# Fitting an antibody Fv to a DUF3846 domain

This site on a DUF3846 domain-containing protein from Cytophagales mixes acidic and basic side chains with exposed hydrophobic ones. A binder has to cover the greasy patches while offering partners to the polar groups it takes out of water.

Target sequence: MRLIKIDPNTQTIEYVESTGKLNSLRELIECRMIDVCARQDNGDSLTVDDEALFLEPQPFAFRFGNYGQPVHGIALLTGTDEEGRTAEPTMTLEEAQQCVEWMGNVYTSPSFTVVPLYDRVLMPGIYPN

Starting Fv: VH: QVQLQESGPGLVKPSQTLSLTCSFSGFSLSDDDYGVGWIRQPSGKGLEWLAHIKEYDNKYYNPSLKSRLTISKDTSKNQVSLKITSVTAADTAVYFCARREILQGSRWSWGQGTLVTVSS VL: DIQMTQSTSSLSASVGDRVTITCRASQSFGDYVNWYQQKPGKAVKLLIYWINSLQSGVPSRFSGSGSGTDYTLTISSLQQEDFATYFCQQKYLRQWTFGQGTKLEIK

Predicted starting complex, target first:
């Protein structure tokens, strides 16, 4: 199936091919622990690294549509079929591009407090330990 | 057809270790779309999530109970086990295992539950 | 810690009533909220996932709504088989949290 990959490190949004199975999604996101967030009214959502907020350093982030929290790391835009399973997104690449706002290098706490980081070396103590 | 069956000791004495087994069919943990978790319900009380396990032995525990919990799996037998150490009367509950779909809503499909009583 | 609070522990209603059960998250995380039905001696049943998506095989009289910290389950016309305990559930990162439950009783 054709998905949309959003990469905040390269600031790219592109079509990618996937089986829709977790192993293929893990390879594309480059993580082990997958979860889903940012569900849109059309049933599309983002598949993301469930561990992103616990990484040191956290990967670069972006905002997506009306989702109120930053998304950290590579994300896949996925759709939902009638049975609630992963399917091709309803959004086009152009629509996805309009939903994405790059945030660059920020820290998001597990309580979703967002801190801009100009140079992570110059802001000691922002990460736990 | 997805089915989960809990099995446990029924009665456990205080300070002992409670061991539970979930045997399931209709899915496999080698299919990494799924995980298995444990939830308990004390009599007349709400539901409390205990632990979750999925492919590659990724394990999550309720932080308030983590020091007493151990979850493990045997993928070839379609079994997941939970141990709770140093039990007290507060651990008396119905124990459920449930399959979690990892994508699209994190839907849980529940077993029937097994009662465990902690009593002298 | 994340808490899901169902402020009403018991609710009395009659067959045919419109019933609304509420659930409040201690913080707004924008993750998903699910609703489950529990009857004595029966397996717990999923009703609603992703706040407002109806699970296959669940009657259309059940609906979910909410955003931020406030979520509701609505039964548009209560049936005899709907008398049960209802739980909301949220996932926050690596944890699953349930509300205390709302028992729906015959008036």
């Amino acid at each position: 199936m054709r998905l949309i990959k959003i990469d905040p490190n390269t600031q790219t949004i592109e079509y990618v091919e996937s089986t829709g199975k977790l192993n293929s999604l893990r390879e594309l996101i480059e993580c082990r622990m997958i979860d889903v967030c940012a569900r849109q009214d059309n049933g599309d959502s983002l598949t993301v690294d469930d561990e992103a907020l616990f990484l040191e350093p956290q990967p670069f982030a972006f905002r997506f549509g009306n989702y109120g929290q930053p998304v950290h790391g590579i994300a896949l835009l996925t759709g939902t079929d009638e049975e609630g399973r992963t399917a091709e997104p309803t959004m086009t690449l152009e629509e996805a591009q309009q939903c994405v706002e790059w945030m660059g290098n920020v820290y998001t706490s597990p309580s979703f407090t967002v801190v801009p980081l100009y140079d992570r070396v110059l802001m000691p103590g922002i990460y736990p330990n | 057809q997805v089915q989960l069956q809990e099995s446990g000791p029924g009665l456990v004495k205080p300070s002992q270790t409670l061991s539970l087994t979930c045997s399931f069919s209709g899915f496999s943990l080698s299919d990494d779309d799924y995980g298995v978790g444990w939830i308990r319900q004390p009599s007349g009380k709400g539901l409390e999530w205990l632990a979750h396990i999925k492919e590659y032995d990724n394990k999550y525990y309720n932080p308030s109970l983590k020091s007493r919990l151990t979850i493990s799996k045997d993928t070839s037998k379609n079994q997941v086990s939970l141990k709770i150490t140093s039990v007290t009367a507060a651990d008396t509950a119905v124990y459920f295992c449930a399959r979690r779909e990892i994508l699209q809503g994190s839907r849980w499909s529940w077993g029937q539950g097994t009662l465990v009583t902690v009593s002298s | 810690d994340i808490q899901m609070t169902q402020s009403t522990s018991s609710l009395s209603a009659s067959v045919g009533d419109r019933v609304t059960i509420t659930c409040r998250a201690s913080q707004s995380f924008g993750d998903y909220v699910n609703w489950y039905q529990q009857k004595p001696g029966k397996a717990v049943k999923l009703l609603i996932y992703w706040i407002n998506s109806l699970q296959s095989g669940v009657p259309s009289r059940f609906s979910g709504s909410g955003s931020g910290t406030d979520y509701t389950l609505t039964i548009s016309s209560l049936q005899q088989e709907d008398f049960a305990t209802y739980f909301c559930q949220q996932k926050y990162l690596r944890q699953w949290t349930f509300g205390q439950g709302t028992k729906l009783e015959i008036k």

Every structure and binding outcome here comes from computation rather than experiment. Numbering is sequential along each chain, not by an antibody scheme. Binder residues are marked VH or VL, and unmarked residues belong to the target. Each candidate is made from the current lead, initially the starting Fv.

1. VH R107, in CDR-H3, hydrogen-bonds to the backbone of target E83. Is VH R107L predicted to bind worse than the current lead? Yes, far worse, and it is dropped. The model cannot place this candidate reliably, so its contacts are unknown. That hydrogen bond alone hardly explains such a loss, and the arginine may also help shape its loop.

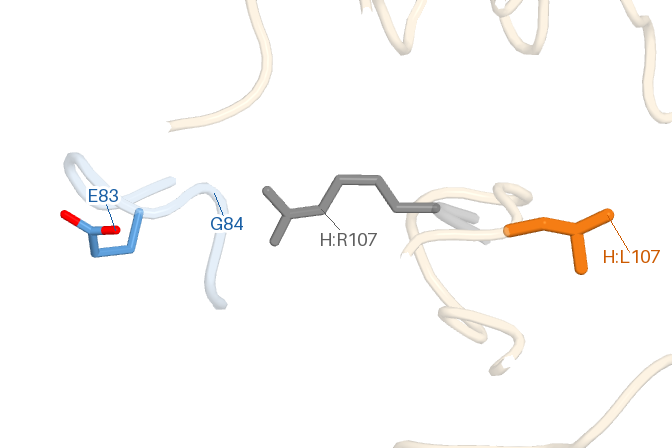
VH R107L is laid onto the earlier pose near E83 and G84, with the old side chain gray, the new one orange and target residues blue. Dashes in these pictures mark polar contacts in a single prediction; the discussion ignores those that don't recur across predictions.

2. In CDR-L1, VL D31 grazes target C37 and Y67, while VL Y32 brushes D35 and V36. Does VL D31N+Y32D enhance predicted binding? Yes, greatly, and it becomes the current lead. VL N31 hydrogen-bonds to the R39 backbone, while VL D32 has no lasting contact. VH K54 gains a bond to the I34 backbone, and VH E55 pairs with R26 and meets M33, although VH R107 loses E83 and VL K91 loses D50. The interface seems to settle differently, and neither mutation can be credited alone.

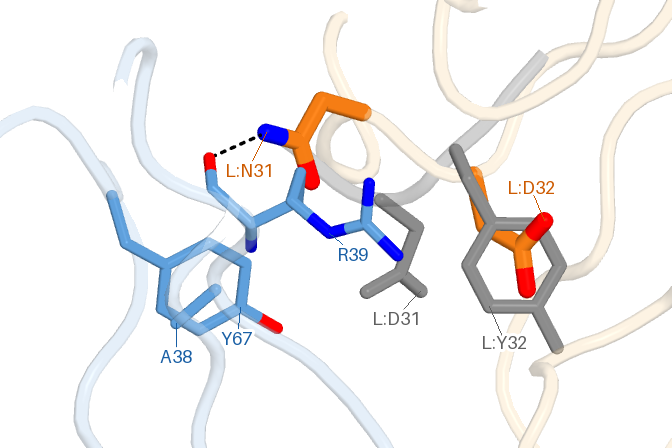
VL D31N+Y32D is shown near A38, R39 and Y67, with the old binder laid onto the new pose.

3. VL S53, in CDR-L2, now only skims target R39. Is VL S53R predicted to strengthen or weaken binding? To weaken it greatly, so serine stays. The new arginine lies against R39, bringing like charges together, while VL W50 loses C37 and VH K54 loses its bond to I34. Repulsion and added bulk probably outweigh the contacts gained near E83 and G84.

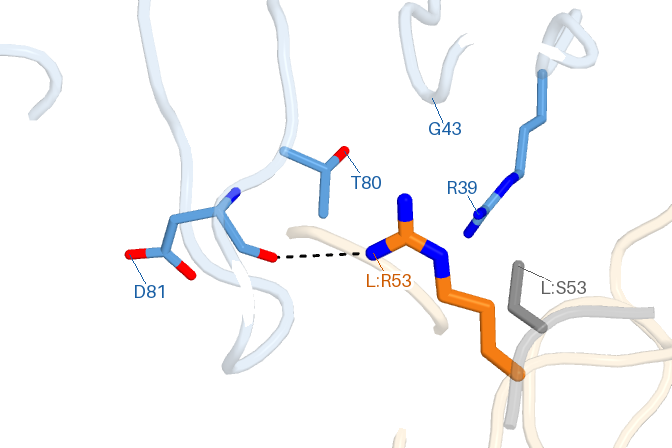
VL S53R is shown with target R39, G43, T80 and D81.

4. VL W50, also in CDR-L2, rests against target V36, C37 and R39. Does VL W50S disrupt the modelled association? Yes, severely, and the current lead stands. No trustworthy binding arrangement emerges. A small hydroxyl side chain presumably cannot replace the broad indole ring, which can cover both hydrophobic residues and the flank of an arginine.

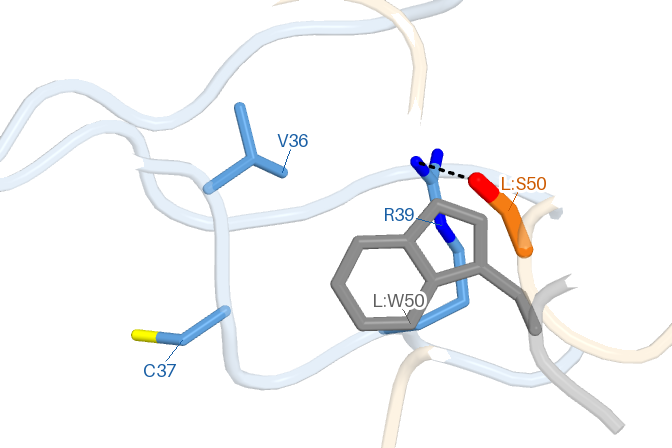
VL W50S is shown with target V36, C37 and R39.

5. VH L103, in CDR-H3, nestles against target L22 and L25. Could VH L103Y cost the binder some of its grip? Yes, the predicted grip loosens sharply, and leucine stays. Tyrosine contacts I34 instead of the leucines, while the VH K54 bond to I34 and the VH E55 salt bridge to R26 disappear. The larger, polar-tipped ring probably fits this aliphatic patch poorly and displaces its neighbours.

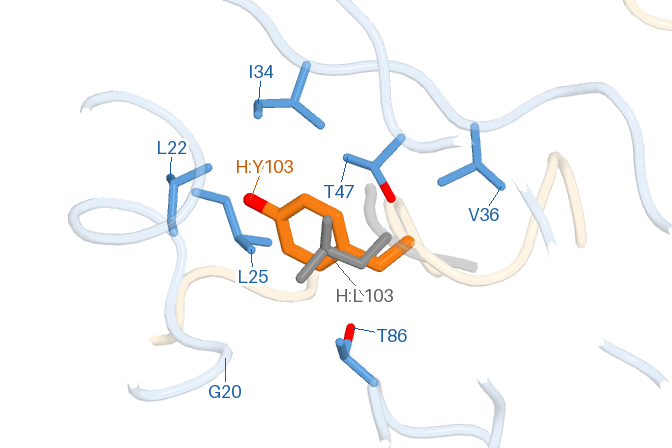
VH L103Y is shown among target residues including L22, L25, I34 and V36.

6. The backbone of VL S28, in CDR-L1, hydrogen-bonds to target Q69, and VL W50 covers V36, C37 and R39. Is VL S28T+W50D expected to bind worse than the current lead? Yes, far worse, and both mutations are dropped. The placement is too uncertain to read contacts from. The threonine's effect cannot be separated, but candidate 4 suggests that losing tryptophan is enough, and a negative charge that might pair with R39 brings no rescue.

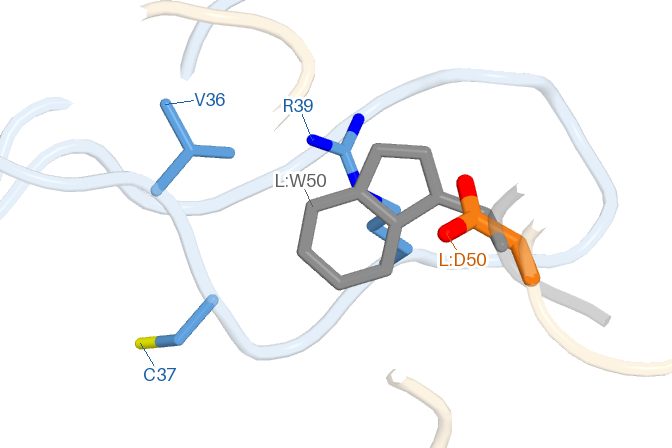
VL W50D is shown with target V36, C37 and R39.

7. VH K54, in CDR-H2, bonds to the target I34 backbone and forms a salt bridge with D50, while VL N52, in CDR-L2, has no regular partner. Does VH K54R + VL N52K enhance computed binding? Yes, and the pair becomes the current lead. VH R54 keeps the backbone bond and lies along M33, though the D50 bridge is absent in this model. VL K52 forms a salt bridge with D41. Either could explain the gain on this evidence.

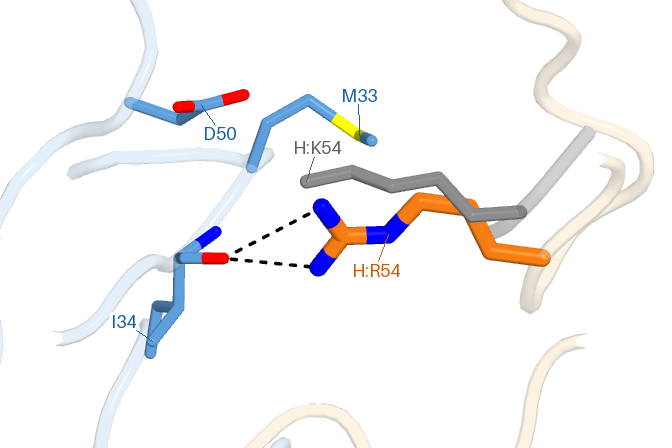
VH K54R is shown with target M33, I34 and D50.

8. VL K52 now pairs with target D41. Is the reversal VL K52N predicted to strengthen or weaken binding? Neither; predicted binding stays about the same, and the current lead keeps its lysine. The salt bridge vanishes, and VL S53 gains a hydrogen bond to R39. Since this candidate retains VH K54R, that mutation probably supplied the previous gain, perhaps because arginine combines hydrogen bonding with a broad surface for M33.

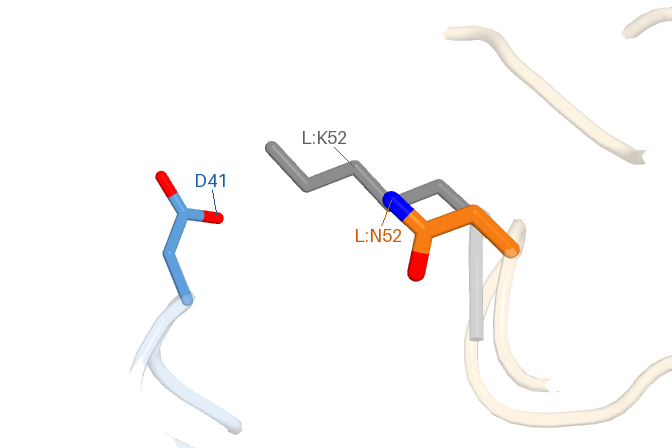
VL K52N is shown with target D41.

9. VH G35, in CDR-H1, makes no persistent target contact. Does VH G35E disrupt association? No, predicted association is essentially unaffected, and the mutation is not kept. Glutamate also finds no partner. Elsewhere, VH D33 meets L22 and VH I102 meets D35, while hydrogen bonds from VH Y60 to D50 and VH Q104 to G84 are lost. These shifts may roughly cancel.

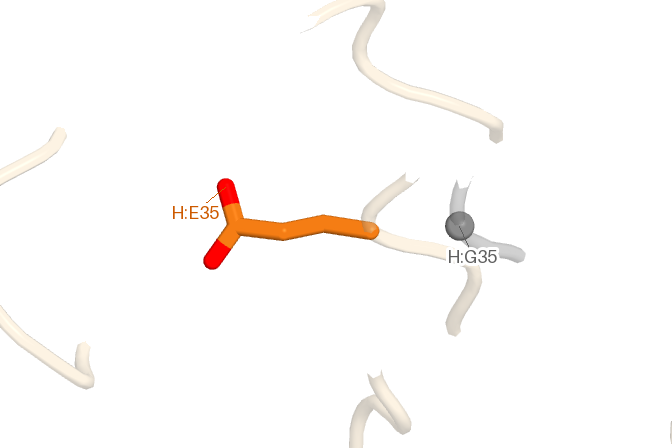
VH G35E is shown with the old binder laid onto the new pose and no target residue near enough to draw.

10. In CDR-H3, VH Q104 hydrogen-bonds to the target G84 backbone, and VH G105 lightly touches V36. Could VH Q104L+G105P cost some grip? Yes, the modelled grip loosens, and the pair is dropped. Leucine leans on G84 without a hydrogen bond, proline makes no stable contact, and VH Y56 loses its bond to R26. Either the lost amide or a stiffened loop could be responsible.

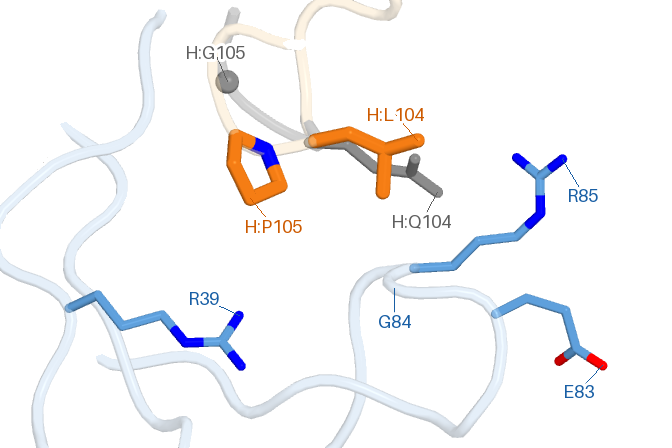
VH Q104L+G105P is shown with target R39, E83, G84 and R85.

11. VH R100, in CDR-H3, forms a salt bridge with target D35. VL Y92, in CDR-L3, bonds to the P110 backbone and lies against P110 and F112. Is VH R100H + VL Y92F predicted to bind worse than the current lead? Yes, far worse, so neither is kept. Histidine has no steady partner, phenylalanine retains only F112, and bonds to the I34 and G84 backbones are lost despite new packing elsewhere. A shorter, mostly neutral histidine and a missing hydroxyl are both plausible causes, and their effects cannot be separated.

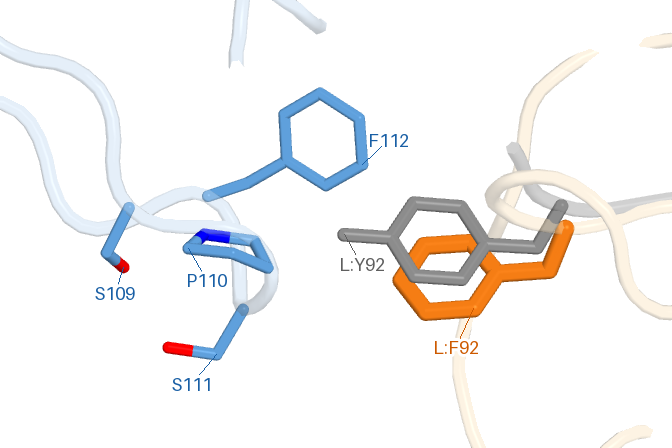
VL Y92F is shown with target S109, P110, S111 and F112.

12. VL S53 still makes only glancing contact with target R39. Does VL S53Y enhance binding? No, it reduces predicted binding, and serine remains. The ring packs against R39 and some contacts form elsewhere, but VL W50 loses V36, and hydrogen bonds to Q69 and R26 disappear. Together with candidate 3, this suggests that bulk here disturbs the neighbouring tryptophan, with positive charge possibly adding to the penalty.

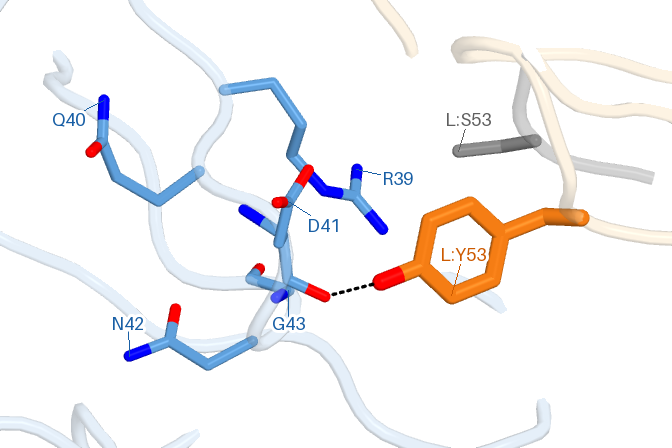
VL S53Y is shown with target R39, Q40, D41, N42 and G43.

13. VH N58, in CDR-H2, sits against target M33. Is VH N58A predicted to strengthen or weaken binding? To strengthen it, and this candidate becomes the current lead. Alanine keeps the contact, and VH E55 regains its own with M33. A methyl group probably suits methionine better than a polar amide does, and may leave its neighbours room to close in.

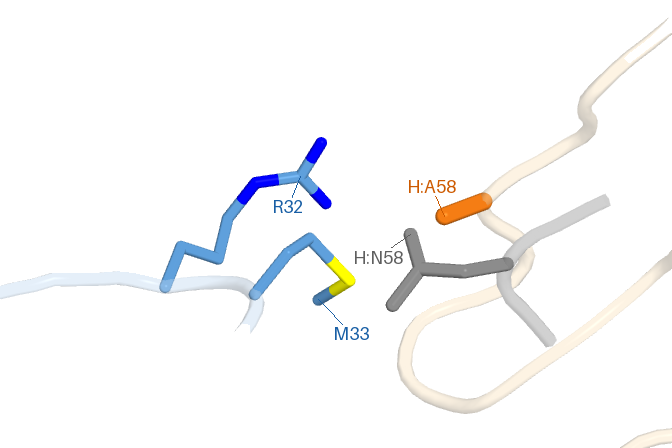
VH N58A is shown with target R32 and M33.

14. VL K91, in CDR-L3, lies against target D35 and forms salt bridges with D35 and D50. Does VL K91Y disrupt association? No, computed association is about the same, and the current lead keeps lysine. Tyrosine both touches and hydrogen-bonds to D35, while VL R94 takes up a salt bridge with D50. The charge seems replaceable when both acids still find partners.

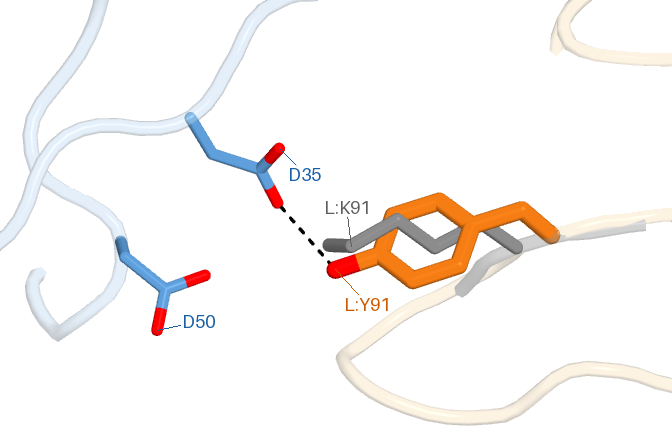
VL K91Y is shown with target D35 and D50.

15. VL N31 bonds to the target R39 backbone and touches Y67, while VL K91 bridges D35 and D50. Could VL N31D+K91R cost some grip? Yes, the predicted grip loosens, and the pair is dropped. Aspartate keeps the backbone bond but loses Y67. Arginine keeps the D35 bridge and bonds to the V36 backbone but gives up D50. Either loss might matter, so this does not establish which mutation helped in candidate 2.

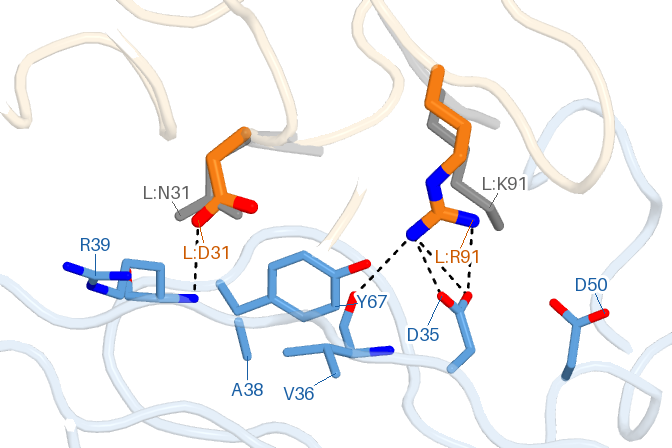
VL N31D+K91R is shown with target D35, V36, A38, R39, D50 and Y67.

The best design overall is candidate 13, carrying VH K54R+N58A and VL D31N+Y32D+N52K. It is predicted to bind far better than the start, and its interface is modelled with confidence.

Final Fv: VH: QVQLQESGPGLVKPSQTLSLTCSFSGFSLSDDDYGVGWIRQPSGKGLEWLAHIREYDAKYYNPSLKSRLTISKDTSKNQVSLKITSVTAADTAVYFCARREILQGSRWSWGQGTLVTVSS VL: DIQMTQSTSSLSASVGDRVTITCRASQSFGNDVNWYQQKPGKAVKLLIYWIKSLQSGVPSRFSGSGSGTDYTLTISSLQQEDFATYFCQQKYLRQWTFGQGTKLEIK

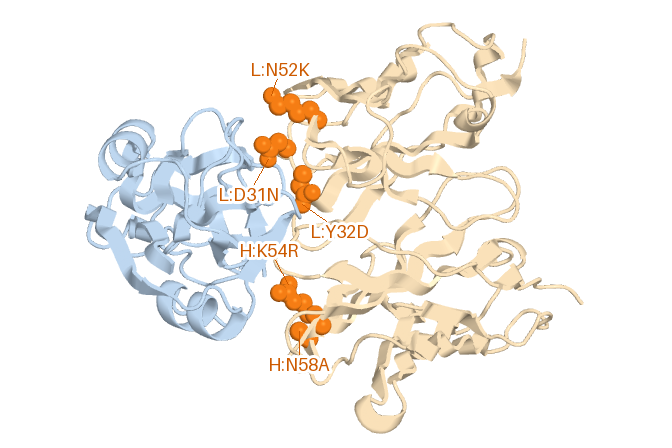
The final complex is shown with the target pale blue, the binder pale orange and the side chains that differ from the start as orange spheres.

On the target's hydrophobic patches, the predictions favor closely matched shapes: tryptophan at VL 50 over V36, C37 and R39, leucine at VH 103 against L22 and L25, and a small alanine at VH 58 beside M33. Arginine at VH 54 suits the boundary between M33, the I34 backbone and D50.

Among polar positions, they favor VL N31 with VL D32, and keeping VH R100 facing D35 and VL Y92 at P110, although this evidence comes from paired mutations. VH R107 is strongly preferred to leucine, for reasons the contacts leave unclear. Some salt bridges appear optional, since VL 91 accepts tyrosine and VL 52 accepts asparagine.

The predictions argue against small polar residues at VL 50, tyrosine at VH 103, leucine with proline at VH 104 and 105, and bulky side chains at VL 53, especially a positive one beside target R39.